User: The target is human large ribosomal subunit protein bL17m: ISHGRVFRRMGLGPESRIHLLRNLLTGLVRHERIEAPWARVDEMRGYAEKLIDYGKLGDTNERAMRMADFWLTEKDLIPKLFQVLAPRYKDQTGGYTRMLQIPNRSLDRAKMAVIEYKGNCLPPLPLPRRDSHLTLLNQLLQGLRQDLRQSQEASNHSSHTAQTPGI

The starting nanobody, numbered sequentially like the target, is: QWQLVESGGGLVQAGGSLRLSCTASGFIISLYDTGWYRQTAGNEREWVAFIDKDGTLRYADSVKGRFTISRDNAKNTVYLQMNSLKPEDTAVYYCATFERHGIAVNLYWGQGTPVTVSS

The predicted pose of the binder on its target:
Amino acid sequence: ISHGRVFRRMGLGPESRIHLLRNLLTGLVRHERIEAPWARVDEMRGYAEKLIDYGKLGDTNERAMRMADFWLTEKDLIPKLFQVLAPRYKDQTGGYTRMLQIPNRSLDRAKMAVIEYKGNCLPPLPLPRRDSHLTLLNQLLQGLRQDLRQSQEASNHSSHTAQTPGI
Amino acid sequence: QWQLVESGGGLVQAGGSLRLSCTASGFIISLYDTGWYRQTAGNEREWVAFIDKDGTLRYADSVKGRFTISRDNAKNTVYLQMNSLKPEDTAVYYCATFERHGIAVNLYWGQGTPVTVSS
Repeated sequence: ISHGRVFRRMGLGPESRIHLLRNLLTGLVRHERIEAPWARVDEMRGYAEKLIDYGKLGDTNERAMRMADFWLTEKDLIPKLFQVLAPRYKDQTGGYTRMLQIPNRSLDRAKMAVIEYKGNCLPPLPLPRRDSHLTLLNQLLQGLRQDLRQSQEASNHSSHTAQTPGI
Repeated sequence: QWQLVESGGGLVQAGGSLRLSCTASGFIISLYDTGWYRQTAGNEREWVAFIDKDGTLRYADSVKGRFTISRDNAKNTVYLQMNSLKPEDTAVYYCATFERHGIAVNLYWGQGTPVTVSS
């Protein structure tokens, strides 16, 4: 798989490459949306999706715990995998990540990408245009309402936003 | 609260022009990188044009020479001037702003503005 792309100019051995992937995957789990060179994001995407599959097996599964412990270099993220990320995708198979191209940097010309776990808490797709009719006052009221009973709406706004980050 | 609002989409004949606007509220758009993306049904969003906080412009190969991205800091708005439009440019156009914190990134999208180019 790694040989489907030209990565040899990086000069990394297998151990250094695995460490870089573990660090990127740990960052993805922590932040749920990261930017990195396209080649690395492309390579890590498969691992990011498999990690969710292991999380779905539950924290009582020995293999799942072993894989979580290996890939997540920061131990506080293991509970996040099993308690937050895996339940988010309970009803789907695959397609847990989204990847977005960013243009090359002028200095190094490396092609960049953003990768994210879908349904994250980061800024969602914009609400319908009618939100502009309710701008200032509605924002205050929504903030208060959301604080009082919000549990699901922050993550599940499905009909308008099928492919963009944020729910 | 950071918000982006796109406008300017519509129906136009091939060879025509449209100017899309992306107005930011809740933040100063010139402090961040902003890009235009487009999406057709059943496909992922495709990058079109990009302006970074330093003013550097980038374009996808499919639109070079036809589209121009610009920013008006006084109006807190990023524009996409689309000239010589082709039927293959038909899509919903979205603007996106990137707030970076190390490797972490917050990505803010507008609601999208549809553009239809008839032959």

Model: All structures and binding effects here are computed predictions, not measurements.

User: Does the nanobody with F50M, R58N and R100N hold the target as well as before?

Model: No, it is predicted to hold far less well. In the starting design, F50 and R58 of CDR2 rest against target P103, while R100 of CDR3 forms a salt bridge with target E35. The replacements remove an aromatic ring and two charges, but no reliable pose emerges to suggest which loss matters.

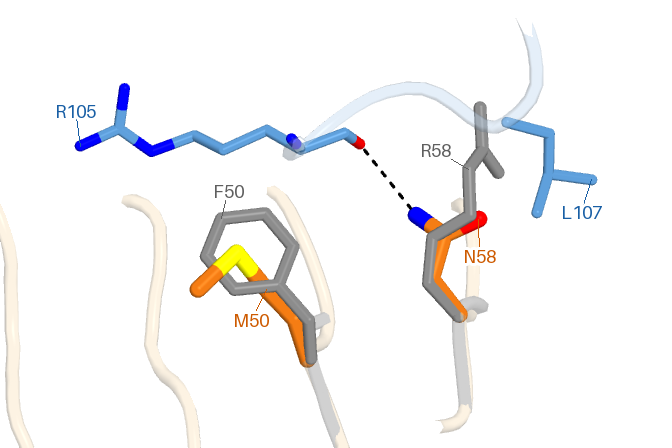
R58N and F50M near target R105 and L107, with old side chains gray, new ones orange and target residues blue. Throughout, dashed lines are the polar contacts of just the one model drawn; some don't hold up in repeat predictions, and the text doesn't count them.

User: Following I29S, R58Q and L107I, how does the binder compare with the start?

Model: Its predicted binding is worse. Originally, I29 in CDR1 has no stable contact, R58 hydrogen-bonds to the backbone of target N104, and L107 in CDR3 touches target R33. The new design cannot be placed confidently, so the cause stays open.

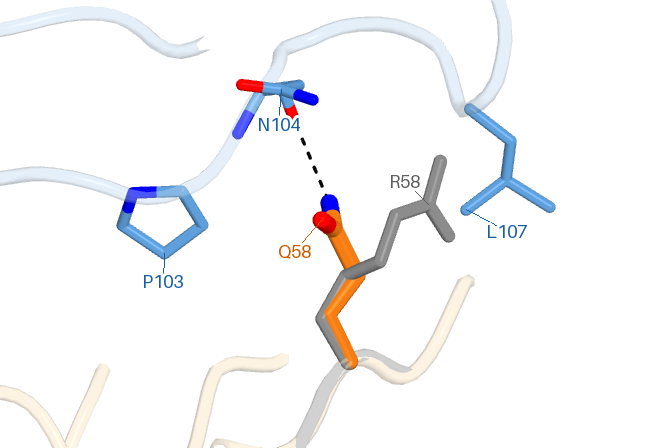
R58Q beside target P103, N104 and L107.

User: Would I103F strengthen the grip?

Model: No, it greatly weakens the predicted grip. I103 in CDR3 lies against target I34 and makes a backbone hydrogen bond with target E35. A bulky ring may not fit beside that strand, though the new pose is too uncertain to tell.

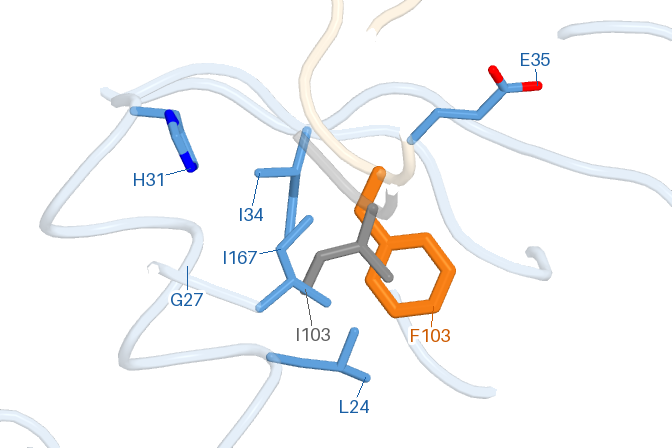
I103F among target residues including H31, I34 and E35.

User: Should the design with I28T, R58Q and H101R bind worse than the start?

Model: Yes, slightly worse in the prediction. Position 28 in CDR1 has no lasting contact either way. Q58 touches target P103 and L107 but loses the hydrogen bond to target N104, while R101 in CDR3 newly reaches target P126. The binder also shifts, so no single replacement can be blamed.

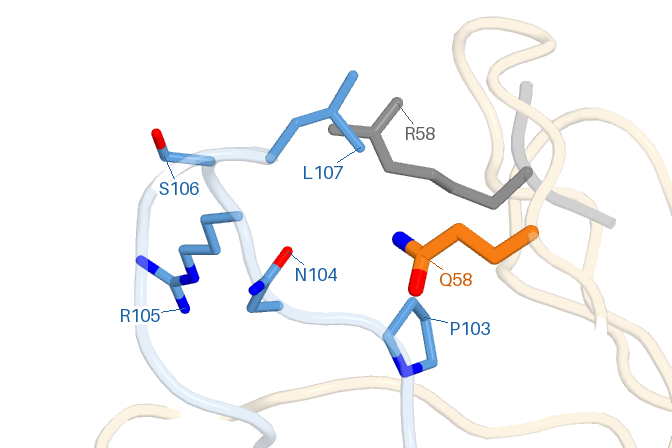
R58Q beside the target loop from P103 to L107.

User: With V105I and L107I, does the binder hold on as well as before?

Model: Yes, it is predicted to hold better, and becomes the best design so far. In an adjusted pose, I105 in CDR3 keeps valine's backbone bond to target R33 and its contacts with target R33, I34 and V114, and adds E35. I107 retains target R33 and gains V114. Fuller packing against these strands may explain the gain, although the two replacements are not separated.

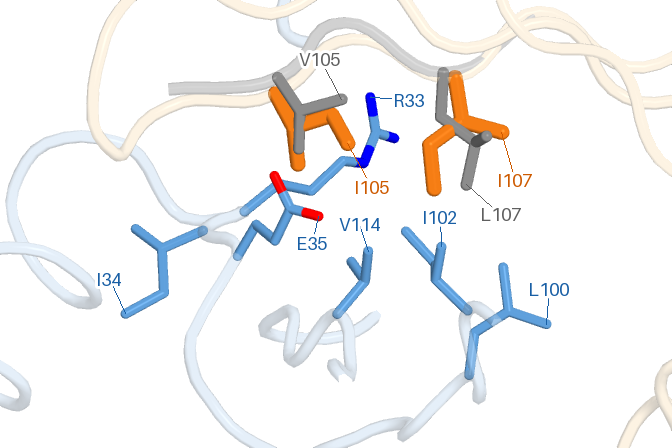
V105I and L107I with target R33, I34, E35 and V114.

User: After R58E and I103Q, how does binding compare with the best design so far?

Model: It is computed to be worse. E58 reverses a charge, keeps target P103 and adds target R105 and S106. Q103 preserves isoleucine's contacts but puts a polar group against the hydrophobic target I34. That mismatch may be costly, as may the loss of I105's backbone bond to target R33 as the binder moves.

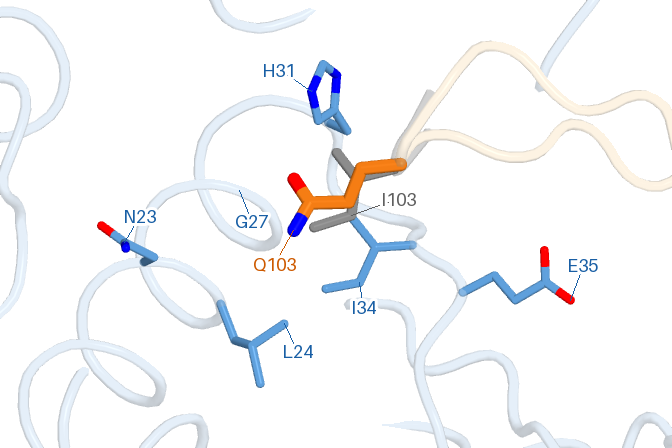
I103Q near target H31, I34 and E35.

User: Would K53R and Y108S tighten the grip?

Model: No, predicted binding stays roughly where it was, and neither is kept. K53 in CDR2 sits near the like charge of target R105, whereas R53 has no regular partner. S108 in CDR3 grazes target P126, where Y108 has no stable contact in this background. The binder's first two residues gain backbone bonds to target P126, without evident benefit.

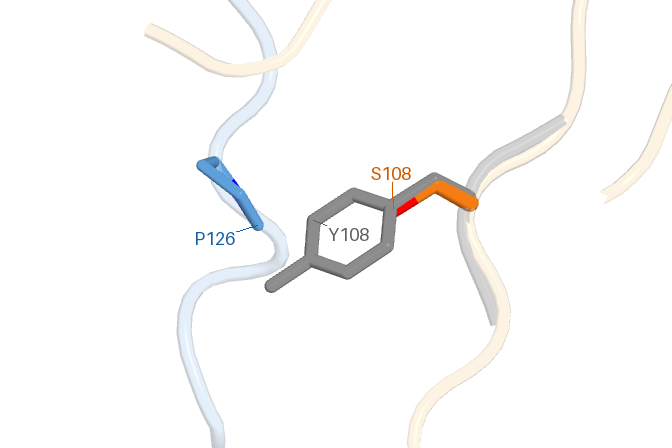
Y108S beside target P126.

User: Should T56D with R58W bind worse than the best design so far?

Model: Yes, it is expected to bind worse. In CDR2, D56 loses threonine's faint contact with target R105, while W58 extends from target P103 to N104 and R105. The pose changes and I107 leaves target V114, so the larger ring may gain contacts at the expense of fit elsewhere.

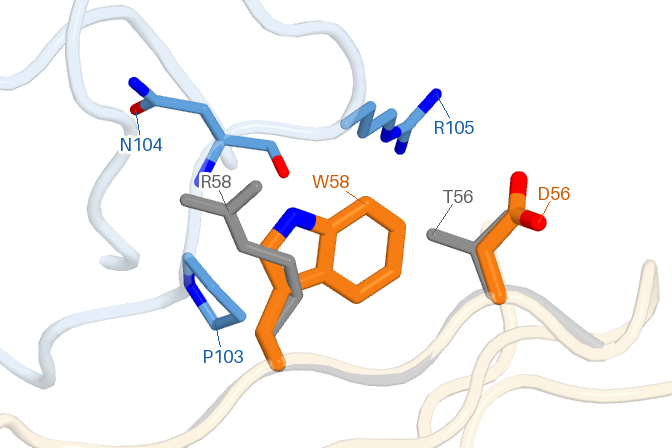
R58W and T56D near target P103, N104 and R105.

User: Does the design with R58Q, I105V and I107L hold on as well?

Model: No, its modelled hold is weaker. Q58 gains a hydrogen bond to the backbone of target N104, and binder L107 touches more residues than isoleucine does, but V105 loses target E35. Undoing the earlier CDR3 pair plausibly accounts for the decline.

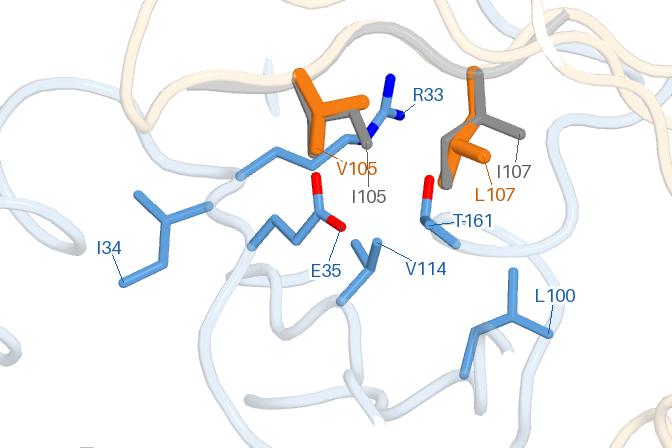
I105V and I107L with target R33, I34, E35, L100, V114 and T161.

User: Following D54G, R58Q and I107L, how does the binder compare?

Model: It is predicted to bind worse than the best design so far. Position 54 in CDR2 makes no consistent contact before or after. Q58 trades target P103 for hydrogen bonds with target N104, and binder L107 keeps target V114 but loses R33. That loss or glycine's flexibility could contribute.

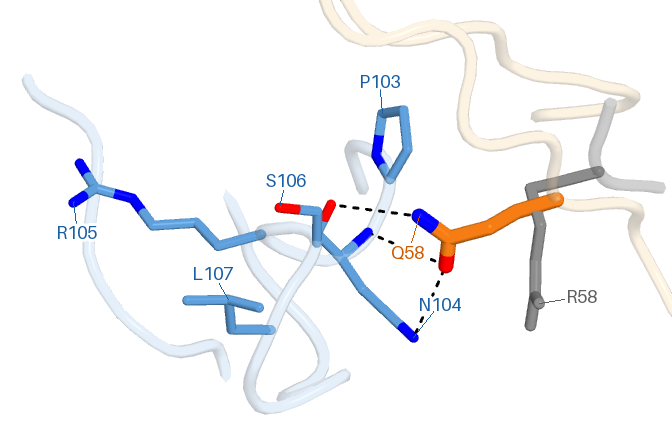
R58Q alongside target residues P103 to L107.

User: Would T56I, R58Q and F98L strengthen the grip?

Model: Yes, the predicted grip is far stronger, making this the best design so far. I56 gives up a marginal contact with target R105, and Q58 moves from target P103 to N104, bonding to its backbone. In CDR3, F98 rests on target I102, whereas L98 only brushes target P103.

The binder resettles: framework W47 meets target I102, and framework W109 and G42 bond to the backbones of target P124 and R129, while I107 leaves target R33 and V114. A smaller residue at 98 may permit this seating, but the credit belongs to the three together.

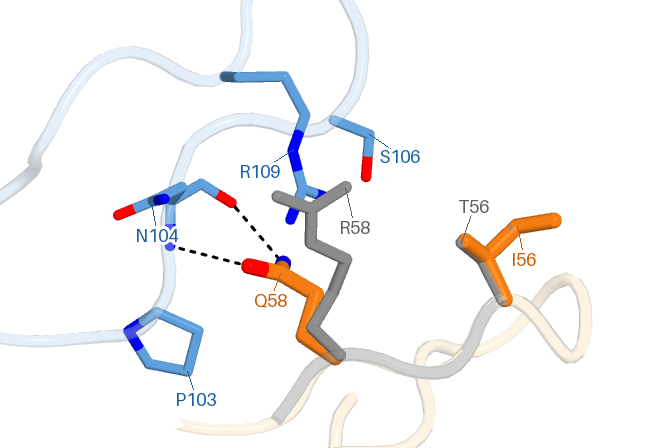
R58Q and T56I near target P103, N104, S106 and R109.

User: Should adding H101R, I105V and I107L make that design bind worse?

Model: Yes, far worse by prediction. R101 just skims target P165, V105 touches the same residues as isoleucine, and binder L107 keeps target L125 while adding V114. These local contacts do not explain the drop, although framework Q39 and G42 lose hydrogen bonds to target L127 and R129.

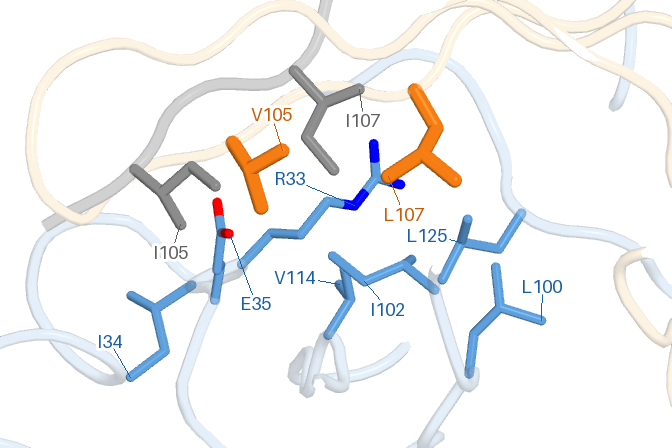
I105V and I107L near target R33, I34, E35, V114 and L125.

User: Does the binder hold on as well with I28T alone?

Model: Yes, and slightly better in the prediction, so T28 joins the best design so far. Neither side chain has a persistent target contact, and the same Q39 and G42 hydrogen bonds disappear here too. The contacts do not account for this small gain.

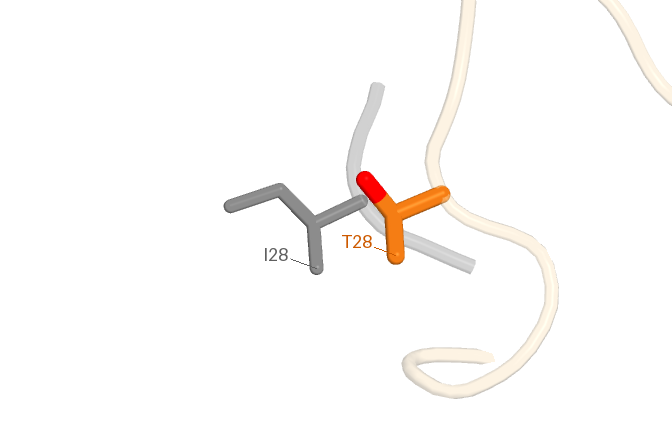
I28T, with no target residue close enough to be drawn.

User: With D52K, L98S and I107L, how does binding compare?

Model: It is computed to be far worse than the best design so far. K52 in CDR2 gains a bond to the backbone of target R105, but S98 loses leucine's light touch on target P103. Binder L107 exchanges firm contact with target L125 for several glancing ones. Poorer hydrophobic packing is a possible cause.

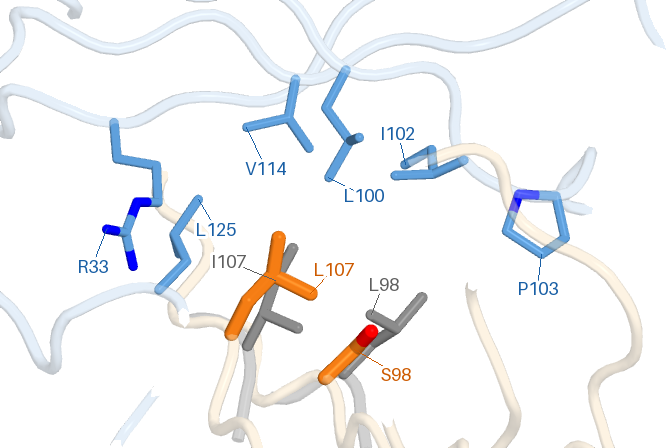
I107L and L98S near target R33, L100, I102, P103, V114 and L125.

User: Would L98F, I105V and I107L improve the grip?

Model: No, they sharply weaken the modelled grip. F98 lies against target I102 and V114, V105 loses target E35, and binder L107 moves from target L125 to R33. As the pose changes, W47 loses target I102, which fits the idea that a ring at 98 competes for that spot.

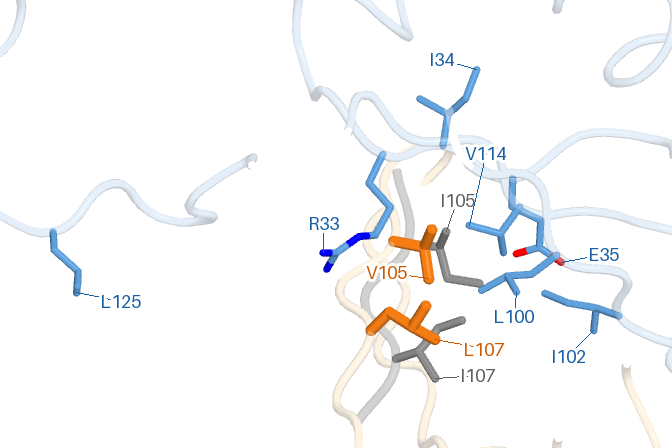
I105V and I107L with target R33, E35, I102, V114 and L125.

User: Should I105V by itself bind worse than the best design so far?

Model: Yes, it is predicted to bind worse. Valine keeps the backbone bond to target R33 and still touches target R33, I34, E35 and V114. With the partners unchanged, the likely inference is that isoleucine's extra carbon fills the space more snugly.

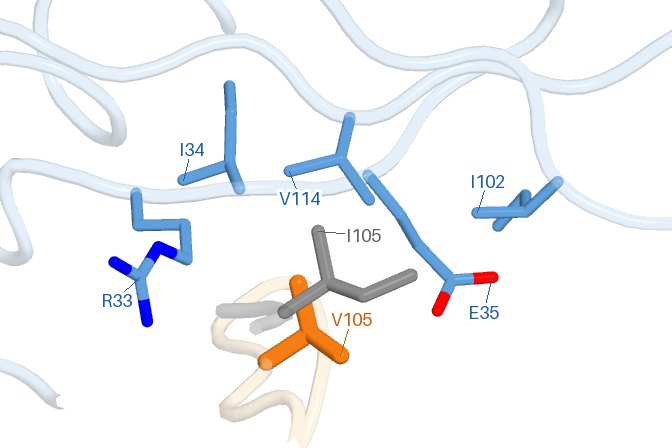
I105V beside target R33, I34, E35, I102 and V114.

User: Which design is best overall?

Model: The one carrying I28T, T56I, R58Q, F98L, V105I and L107I. It is predicted to bind far better than the start, with moderate confidence in its interface: QWQLVESGGGLVQAGGSLRLSCTASGFTISLYDTGWYRQTAGNEREWVAFIDKDGILQYADSVKGRFTISRDNAKNTVYLQMNSLKPEDTAVYYCATLERHGIAINIYWGQGTPVTVSS

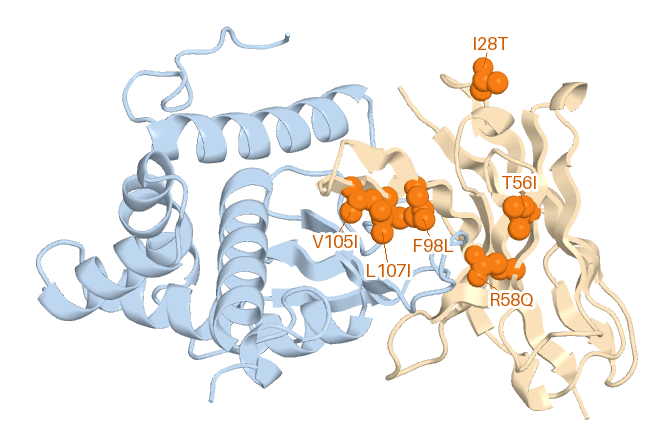
The final complex, with the target pale blue, the binder pale orange and side chains that differ from the start as orange spheres.

User: What does this target want from a binder?

Model: The predictions favor a CDR3 that pairs backbone to backbone with the target strand from R33 to E35, with isoleucines at binder positions 103 and 105. Single replacements support both choices, arguing against phenylalanine at 103 and valine at 105. Nearby, binder R100 supplies a positive charge for target E35 and the small A104 meets target H31, though neither is tested alone.

Aromatic binder residues cover two further stretches: Y37, W47 and F50 lie along target L100 to P103, while Y94, Y108 and W109 join I107 on the target loop from P123 to L127.

The predictions also favor a medium aliphatic residue at binder 98 together with I56 and a Q58 that bonds to target N104. This is a combined preference, since Q58 also appears in several poorer designs. Phenylalanine or serine at 98, leucine at 107, glutamine at 103, and glutamate or tryptophan at 58 look best avoided, with the caution that each is judged only alongside other replacements.